# Editing a minibinder against a DUF6636 protein

The target was a DUF6636 domain-containing protein from an uncultured Cardiobacterium species, possibly just one domain of it: MYKKLFTLVLLTTAAAASATAQDAPASGADKTPPGAASPVYRQVFTLAKDGEPLIQCGSGIRAGQNNSDDPLPPDGLNCYLYIPLTNDTLGKEKPASCPLAWQPVFTLPPGGEVTIHWQCRGDSDFSGFGQVIADGETLNNPNWRCTRSNDSLSCTNKDGHGYTLGPDNQELY

The starting design was a 75-residue minibinder: SLSEDERLLSEAMRLIETGDDDERVEELFLELAQGLSPEEVERKMMEIYEELRRHGIHPLIAVSADGNTYTIEVQ

Predicted starting complex, target first:
């Protein structure tokens, strides 16, 4: 899938290169994990390191395409970790009924506190990287704001609640 | 003015929907945001975001580390 990017250079003559990512959209996302349907997102972005996804986030769940057993906020931001959860206070024991990866989804509603929705997942829910967020970039919309700093992503909603997710740190606030 | 901003946004939406003249769309967005303070630019970007959403488009907007470059992604 090809997306259009519009670049606005404002307030300076020292224009830094715009951090736009090209991504080949081919992936193996046609395999759905047992036990739950995966949401279909209108917008996806990825925090990647050396070409490997560490965190992928989806926003704007298509109508009728939400997780049927544990619906996620359709206008919020749901971030999926491809890296281990190292904060034991956020952990949840894997049920015996899950033969696949036991993965937290960090949900960020437009307002209110973050929740963690644990899922039994085989493969990525995403068919590609979408936009690759560059170090120092901020993604904004009326419902949330995310900033990448090094390999960590901090996302905040309108009420100031959010999460910071990275290789050695996962915190809710 | 608000009337001129509305006209610029409407023309940008029309061009995005037809897939025509991407350079003109950038000029229209730049005209909307040019000369504003950083806080005003942030608000203007959210107005652009909301207008795109009203047209069935789910954009992502990025800002550079120095705060001077905005990227608007549409599908």
């Amino acid at each position: 899938m090809y997306k259009k990017l519009f670049t606005l250079v404002l307030l300076t003559t020292a224009a830094a290169a715009s951090a736009t990512a090209q991504d080949a959209p081919a992936s193996g996302a046609d395999k759905t994990p047992p036990g739950a349907a995966s949401p279909v997102y209108r917008q996806v972005f990825t925090l990647a390191k050396d070409g490997e996804p560490l965190i992928q986030c989806g926003s704007g769940i298509r109508a009728g395409q939400n997780n049927s057993d544990d619906p996620l906020p359709p206008d919020g931001l749901n971030c999926y970790l491809y890296i281990p959860l190292t904060n034991d206070t956020l952990g949840k024991e894997k049920p015996a009924s899950c033969p696949l990866a036991w993965q937290p989804v960090f949900t960020l509603p437009p307002g209110g506190e973050v929740t963690i929705h644990w899922q039994c997942r085989g493969d990525s829910d995403f068919s590609g990287f979408g936009q690759v967020i560059a170090d120092g970039e901020t993604l904004n919309n009326p419902n949330w704001r995310c900033t990448r700093s090094n390999d960590s992503l901090s996302c905040t909603n309108k009420d100031g609640h959010g999460y910071t997710l990275g290789p050695d740190n996962q915190e809710l606030y | 003015s608000l009337s001129e901003d509305e006209r610029l946004l409407s023309e940008a939406m029309r061009l995005i929907e037809t897939g025509d003249d991407d350079e003109r769309v950038e000029e229209l967005f730049l005209e909307l945001a040019q000369g504003l303070s950083p806080e005003e630019v942030e608000r203007k970007m959210m107005e652009i975001y909301e207008e795109l959403r009203r047209h069935g488009i789910h954009p992502l907007i990025a800002v550079s580390a120095d705060g001077n470059t905005y990227t608007i992604e549409v599908q």

## The site

The binder's second strand paired with the target's N-terminal segment, from K4 to L10, while its helices covered the target's hydrophobic F6, L8 and L10. Its first strand, third helix and the loop between them met a more polar surface, comprising target R42, Q43 and the stretch from G136 to R145. Every structure here, and every gain, loss or tie, is a computational estimate rather than a measurement.

## Helix 3, the first strand and nearby loops

Trial 1 made E42P/L60A, and the predicted effect on affinity was detrimental. Binder E42 had formed a salt bridge with target R145, and L60 had rested against target Q43 and W144. Proline removes the charge and tends to disrupt a helix, while alanine fills less space. The variant could not be placed reliably, and either edit could have been responsible.

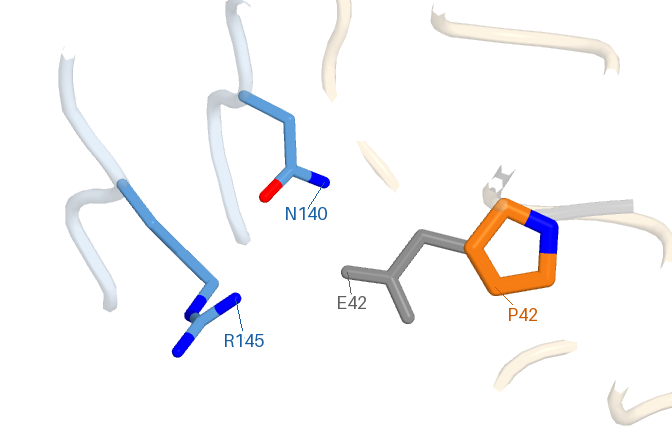
E42P overlaid on the earlier pose near target N140 and R145, with the old side chain gray, the new one orange and target residues blue. These views use one predicted model apiece and draw its polar contacts as dashes; a bond that most other predictions lack is treated as absent in the text.

Trial 2, P59R, was classed as affinity-reducing in the predictions. This binder loop proline had only grazed target Q43, and the arginine variant had no trustworthy pose. Proline's rigidity may have mattered, or a positive charge may have been unwelcome near target R42.

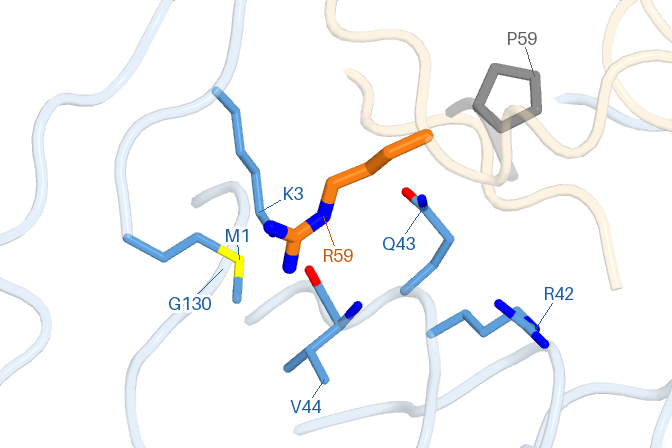
P59R overlaid on the earlier pose, near target K3, R42 and Q43.

Trial 3, V41M/H58D, read as a probable loss in affinity. Binder V41 had touched target L10, while H58 had lain against target R42, hydrogen-bonding to it and, through the backbone, to Q43. Aspartate might complement arginine, but it lacks histidine's flat ring, and methionine is longer than valine. No dependable pose emerged to test these ideas.

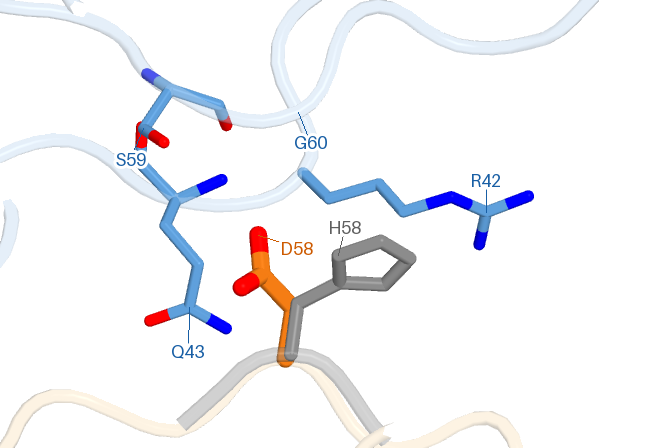
H58D overlaid on the earlier pose, beside target R42 and Q43.

In trial 4, E42M/N68V was predicted to hinder binding. Methionine could not keep the salt bridge to target R145, and valine may have suited the binder's loop less well than N68, whose backbone had bonded to target L10. The binding mode was uncertain, leaving both explanations open.

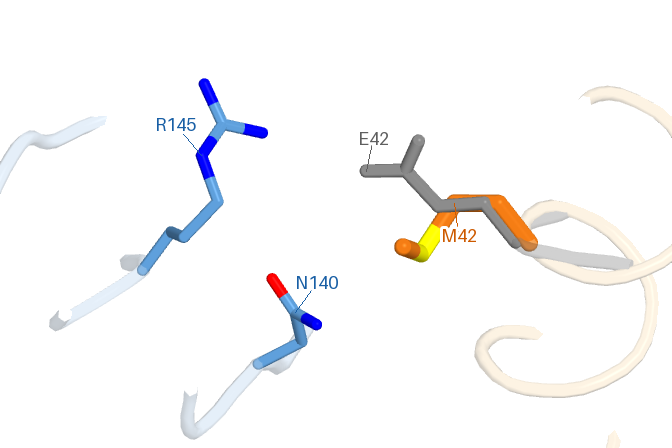
E42M overlaid on the earlier pose, near target N140 and R145.

With I61H, in trial 5, the binder was expected to bind worse. Its first-strand isoleucine had only brushed target T138, L139 and N140, so contacts explained little, and the variant's placement was unresolved. Isoleucine favors strands, and its role may have been structural.

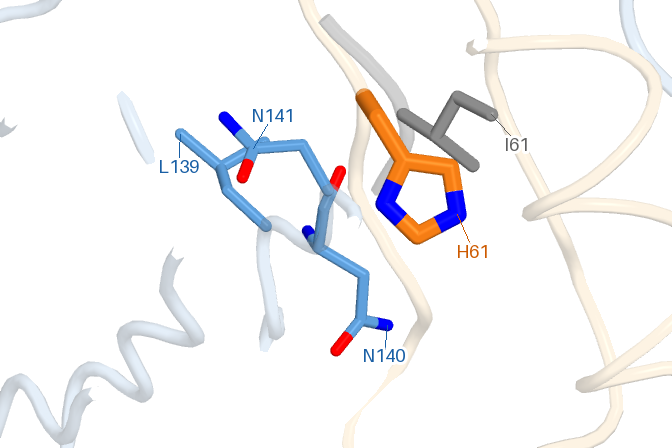
I61H overlaid on the earlier pose, alongside target L139, N140 and N141.

Judged against the running best, trial 6's V63L/A65G diminished predicted binding. Binder V63 had shared a backbone hydrogen bond with target T138, and A65 had sat against target G136. Leucine changes the branching and glycine adds flexibility, perhaps loosening this pairing, but there was no convincing pose. The starting design remained the running best.

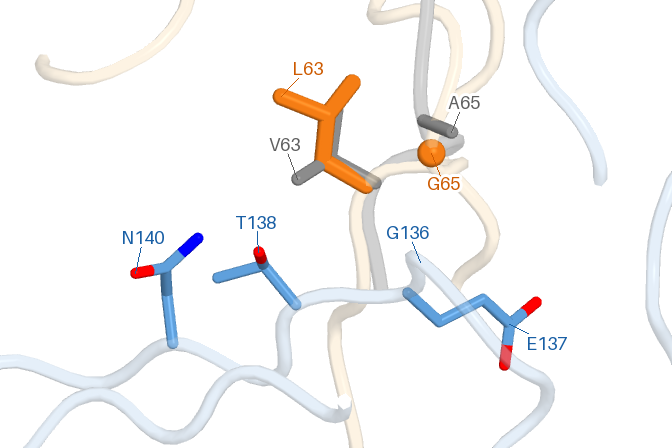
V63L and A65G overlaid on the earlier pose, beside target G136, E137 and T138.

## Helix 2 and the paired strands

Trial 7 made F29Y, with a detrimental effect on computed affinity. Binder F29, in helix 2, had nestled against target F6 and L8. The variant gave no reliable pose, but tyrosine's added hydroxyl plausibly fitted poorly among these hydrophobic groups.

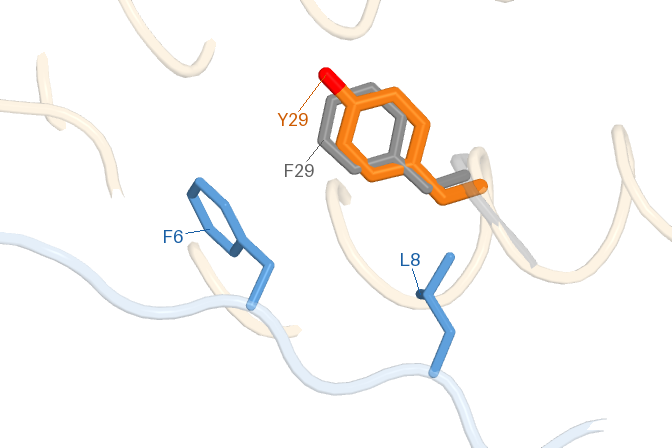
F29Y overlaid on the earlier pose, against target F6 and L8.

Trial 8, A62R, was classed as strongly affinity-enhancing in the predictions. The first-strand alanine had scarcely reached the target. Arginine lay along target E137 and L139, formed a salt bridge with E137, and hydrogen-bonded to Q131 and the backbone of V132. Its long stem and charged tip apparently suited this mixed surface. The pose shifted, bringing binder I61 against target N140, while binder E26 and F29 left target F6 and E26 lost its bond to target T7. A62R was carried forward in the new running best.

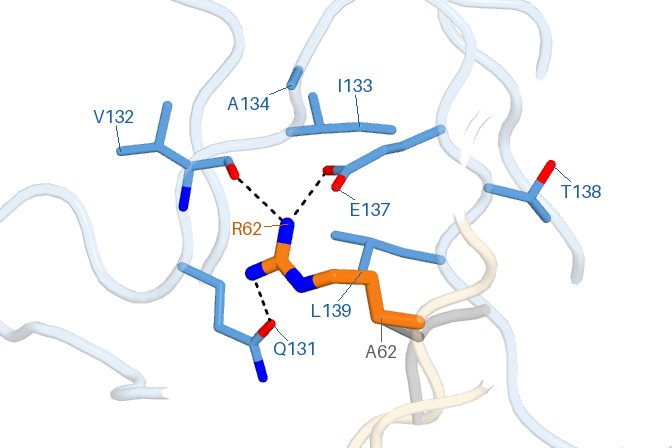
A62R with target Q131, V132, E137 and L139.

Trial 9, V63A, looked like a large loss in predicted affinity. In the running best, binder V63 both touched target T138 and bonded to its backbone. Alanine offers less surface and favors strands less, which may have mattered in this setting, where the variant found no settled pose.

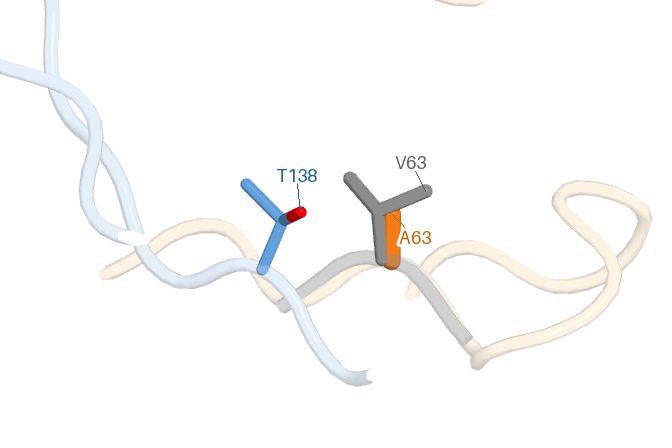
V63A beside target T138.

In trial 10, V63A/N68R was also predicted to hinder binding greatly. Binder A63 kept the backbone bond to target T138 but lost valine's packing. R68 made a backbone bond to target L10, which N68 now only skimmed. In the shifted pose, binder E26 and F29 returned to target F6, and A33 reached target L8. These added contacts did not account for the outcome, and N68R offered no evident rescue of V63A.

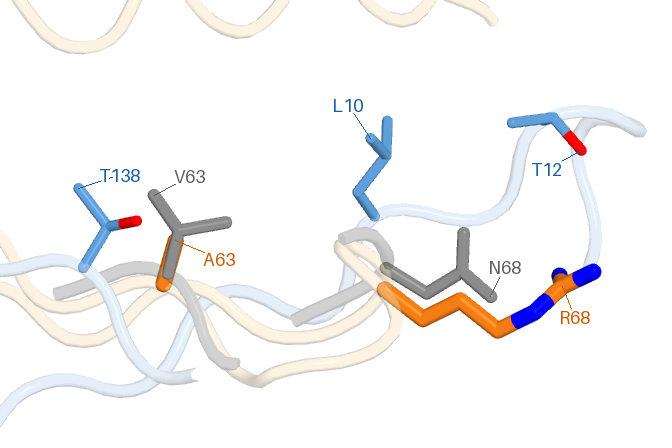
N68R and V63A near target L10, T12 and T138, with the old binder overlaid on the new pose.

## Helices 1 and 2 and the neighboring sheet

With D22N/I57R, in trial 11, the binder was expected to bind about equally well. Binder D22, in helix 2, had formed a salt bridge with target K4 and touched F6, whereas neutral N22 only grazed target T12. Loop position 57 made no lasting contact either way. The pose moved, bringing binder V41 and Y70 onto target F6 and bonding Y70's backbone to target T7, perhaps in compensation. Neither edit was kept.

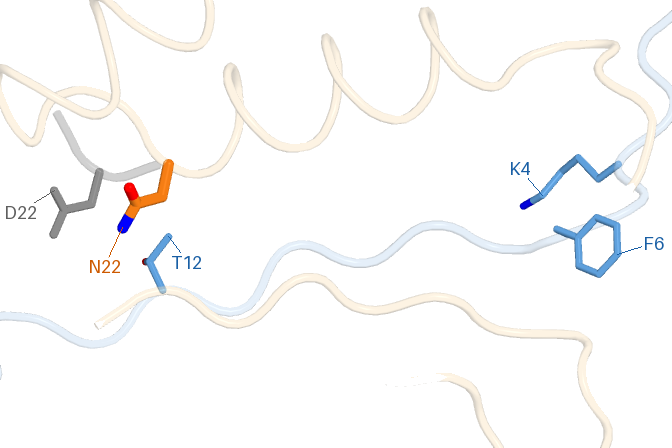
D22N with target K4, F6 and T12.

Against the running best, trial 12's I61K/R62H sharply diminished predicted binding. Binder I61 had packed against target N140 and bonded to its backbone. Histidine lacks the reach and dependable charge that R62 had brought to target Q131 and E137. That was a likely cost, though lysine may have contributed, and the pose was unresolved.

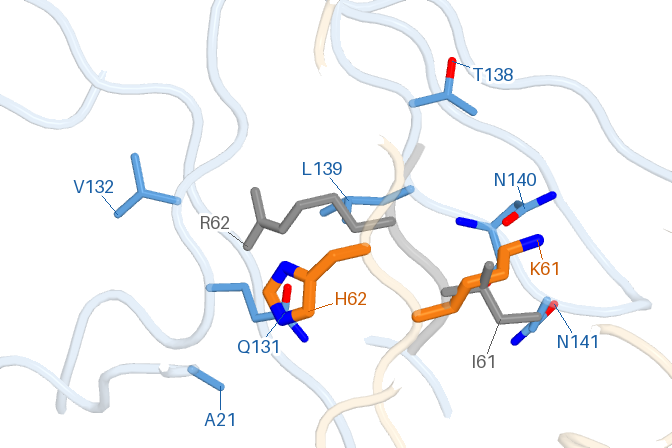
R62H and I61K overlaid on the earlier pose, near target Q131, L139 and N140.

Trial 13 made A33L, and the modelled effect on affinity was strongly detrimental. This helix 2 alanine had fitted against target L10, but leucine held no consistent target contact. The pose shifted, and binder H58 lost its hydrogen bond to target R42. The larger side chain may simply have lacked room.

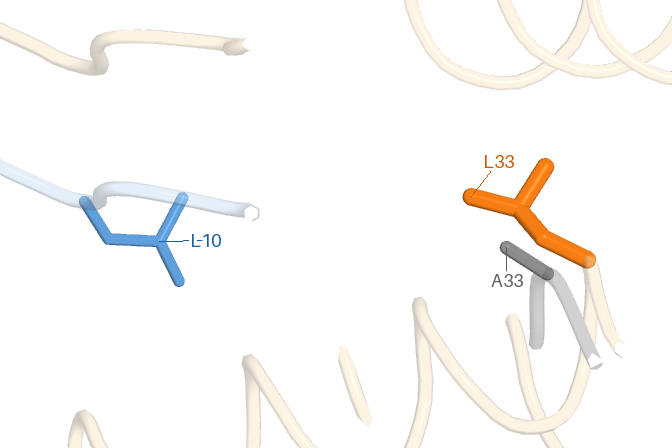
A33L near target L10.

Trial 14, I16L, was classed as roughly affinity-neutral in the predictions. The helix 1 isoleucine had touched target Y2, while leucine met target L10 in a changed pose. Binder F29 and L30 gained target F6, and P38 gained target K4, but binder H58 lost its backbone bond to target Q43. These exchanges seemed to balance, and the edit was dropped.

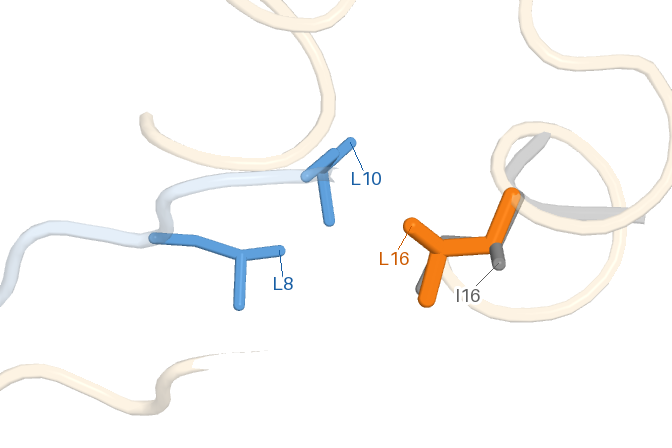
I16L near target L8 and L10, with the old binder overlaid on the new pose.

Trial 15, E17K/R62E, read as a large loss in predicted affinity. Binder E17, in helix 1, had hardly touched target Y2, whereas R62 had been closely engaged. Glutamate at 62 would face target E137 with a like charge, making it the likelier cause, although the edits were not separated and no credible pose appeared.

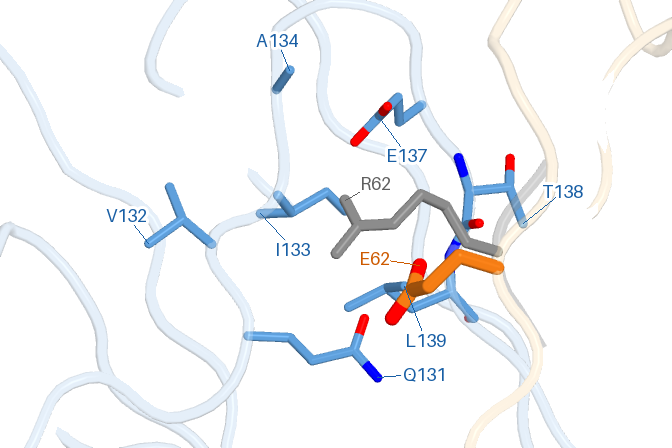
R62E overlaid on the earlier pose, near target Q131, V132, E137 and L139.

In trial 16, V63D/Y70W was predicted to hinder binding. Binder D63 retained valine's contacts with target T138 and added salt bridges to target K4 and R145. On the second strand, Y70 had bonded to the backbone of target L10, whereas W70 bonded to L8 and touched K4. The shifted pose added contacts with target V9, Q43 and N140, but pulled binder M46 off target N141 and P142. The new salt bridges may not have repaid that rearrangement.

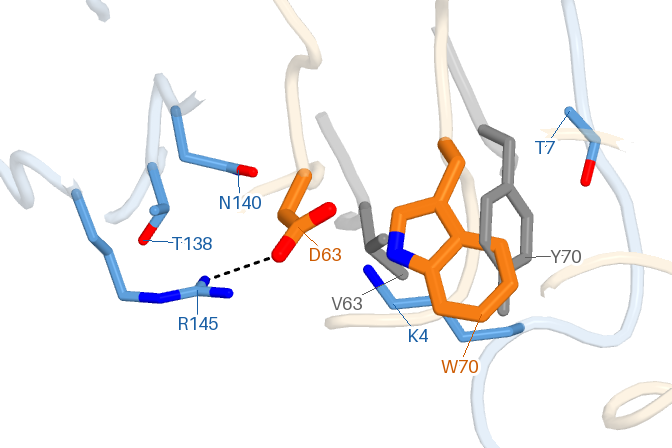
V63D and Y70W near target K4, T138 and R145, with the old binder overlaid on the new pose.

With F29L/V63A, in trial 17, the binder was expected to bind far better. Binder F29 had touched target L8, while L29 reached both F6 and L8. A63 gave up packing on target T138 but kept the backbone bond. As the pose shifted, binder E26 regained target F6 and T7, and Q34 met target L10, while binder L60 and I61 lost packing on target W144 and N140, respectively.

Because V63A alone had fared much worse on this same background, F29L made the difference, though it was never tried alone. Flexible leucine may have seated helix 2 better. Restored F6 contact could not be the whole explanation, since trial 10 had that too. Both edits were kept.

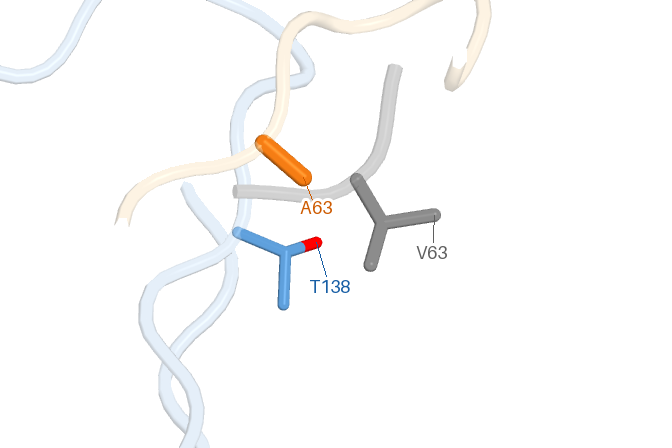
V63A beside target T138.

## The interface as a whole

The overall best carried F29L/A62R/V63A, with a confidently modelled interface and far better predicted binding than the start: SLSEDERLLSEAMRLIETGDDDERVEELLLELAQGLSPEEVERKMMEIYEELRRHGIHPLIRASADGNTYTIEVQ

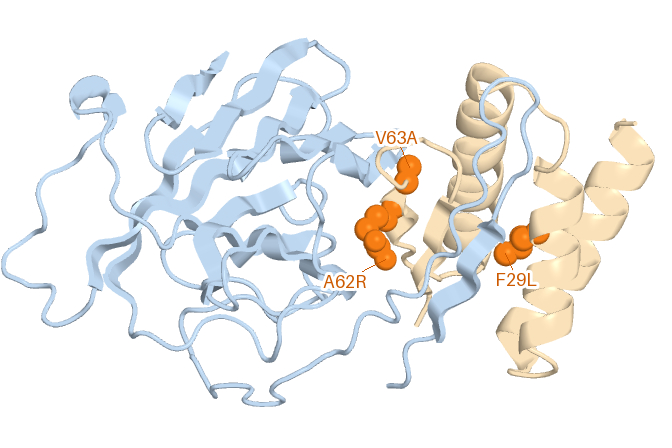
The final complex, with the target pale blue, the binder pale orange and side chains differing from the start as orange spheres.

The predictions favored a binder that paired backbones with the target on two fronts: binder 68, 70, 72 and 74 along target L10, L8, F6 and K4, and binder 61 and 63 along target N140 and T138. Over target F6 and L8, they favored a nonpolar side chain at binder 29, with leucine in the best design, and a small alanine at 33. Toward target Q131, E137 and L139, they favored long, positively charged arginine at binder 62. Alanine at 63 fared well only alongside L29.

Binder E42 opposite target R145, H58 against target R42, and hydrophobic L60 and I61 were also retained, although only position 61 was edited on its own. The predictions argued against tyrosine at 29, leucine at 33, arginine at 59, histidine at 61 and designs that gave up R62, and they did not reliably reward extra contacts when the rest of the interface had to move.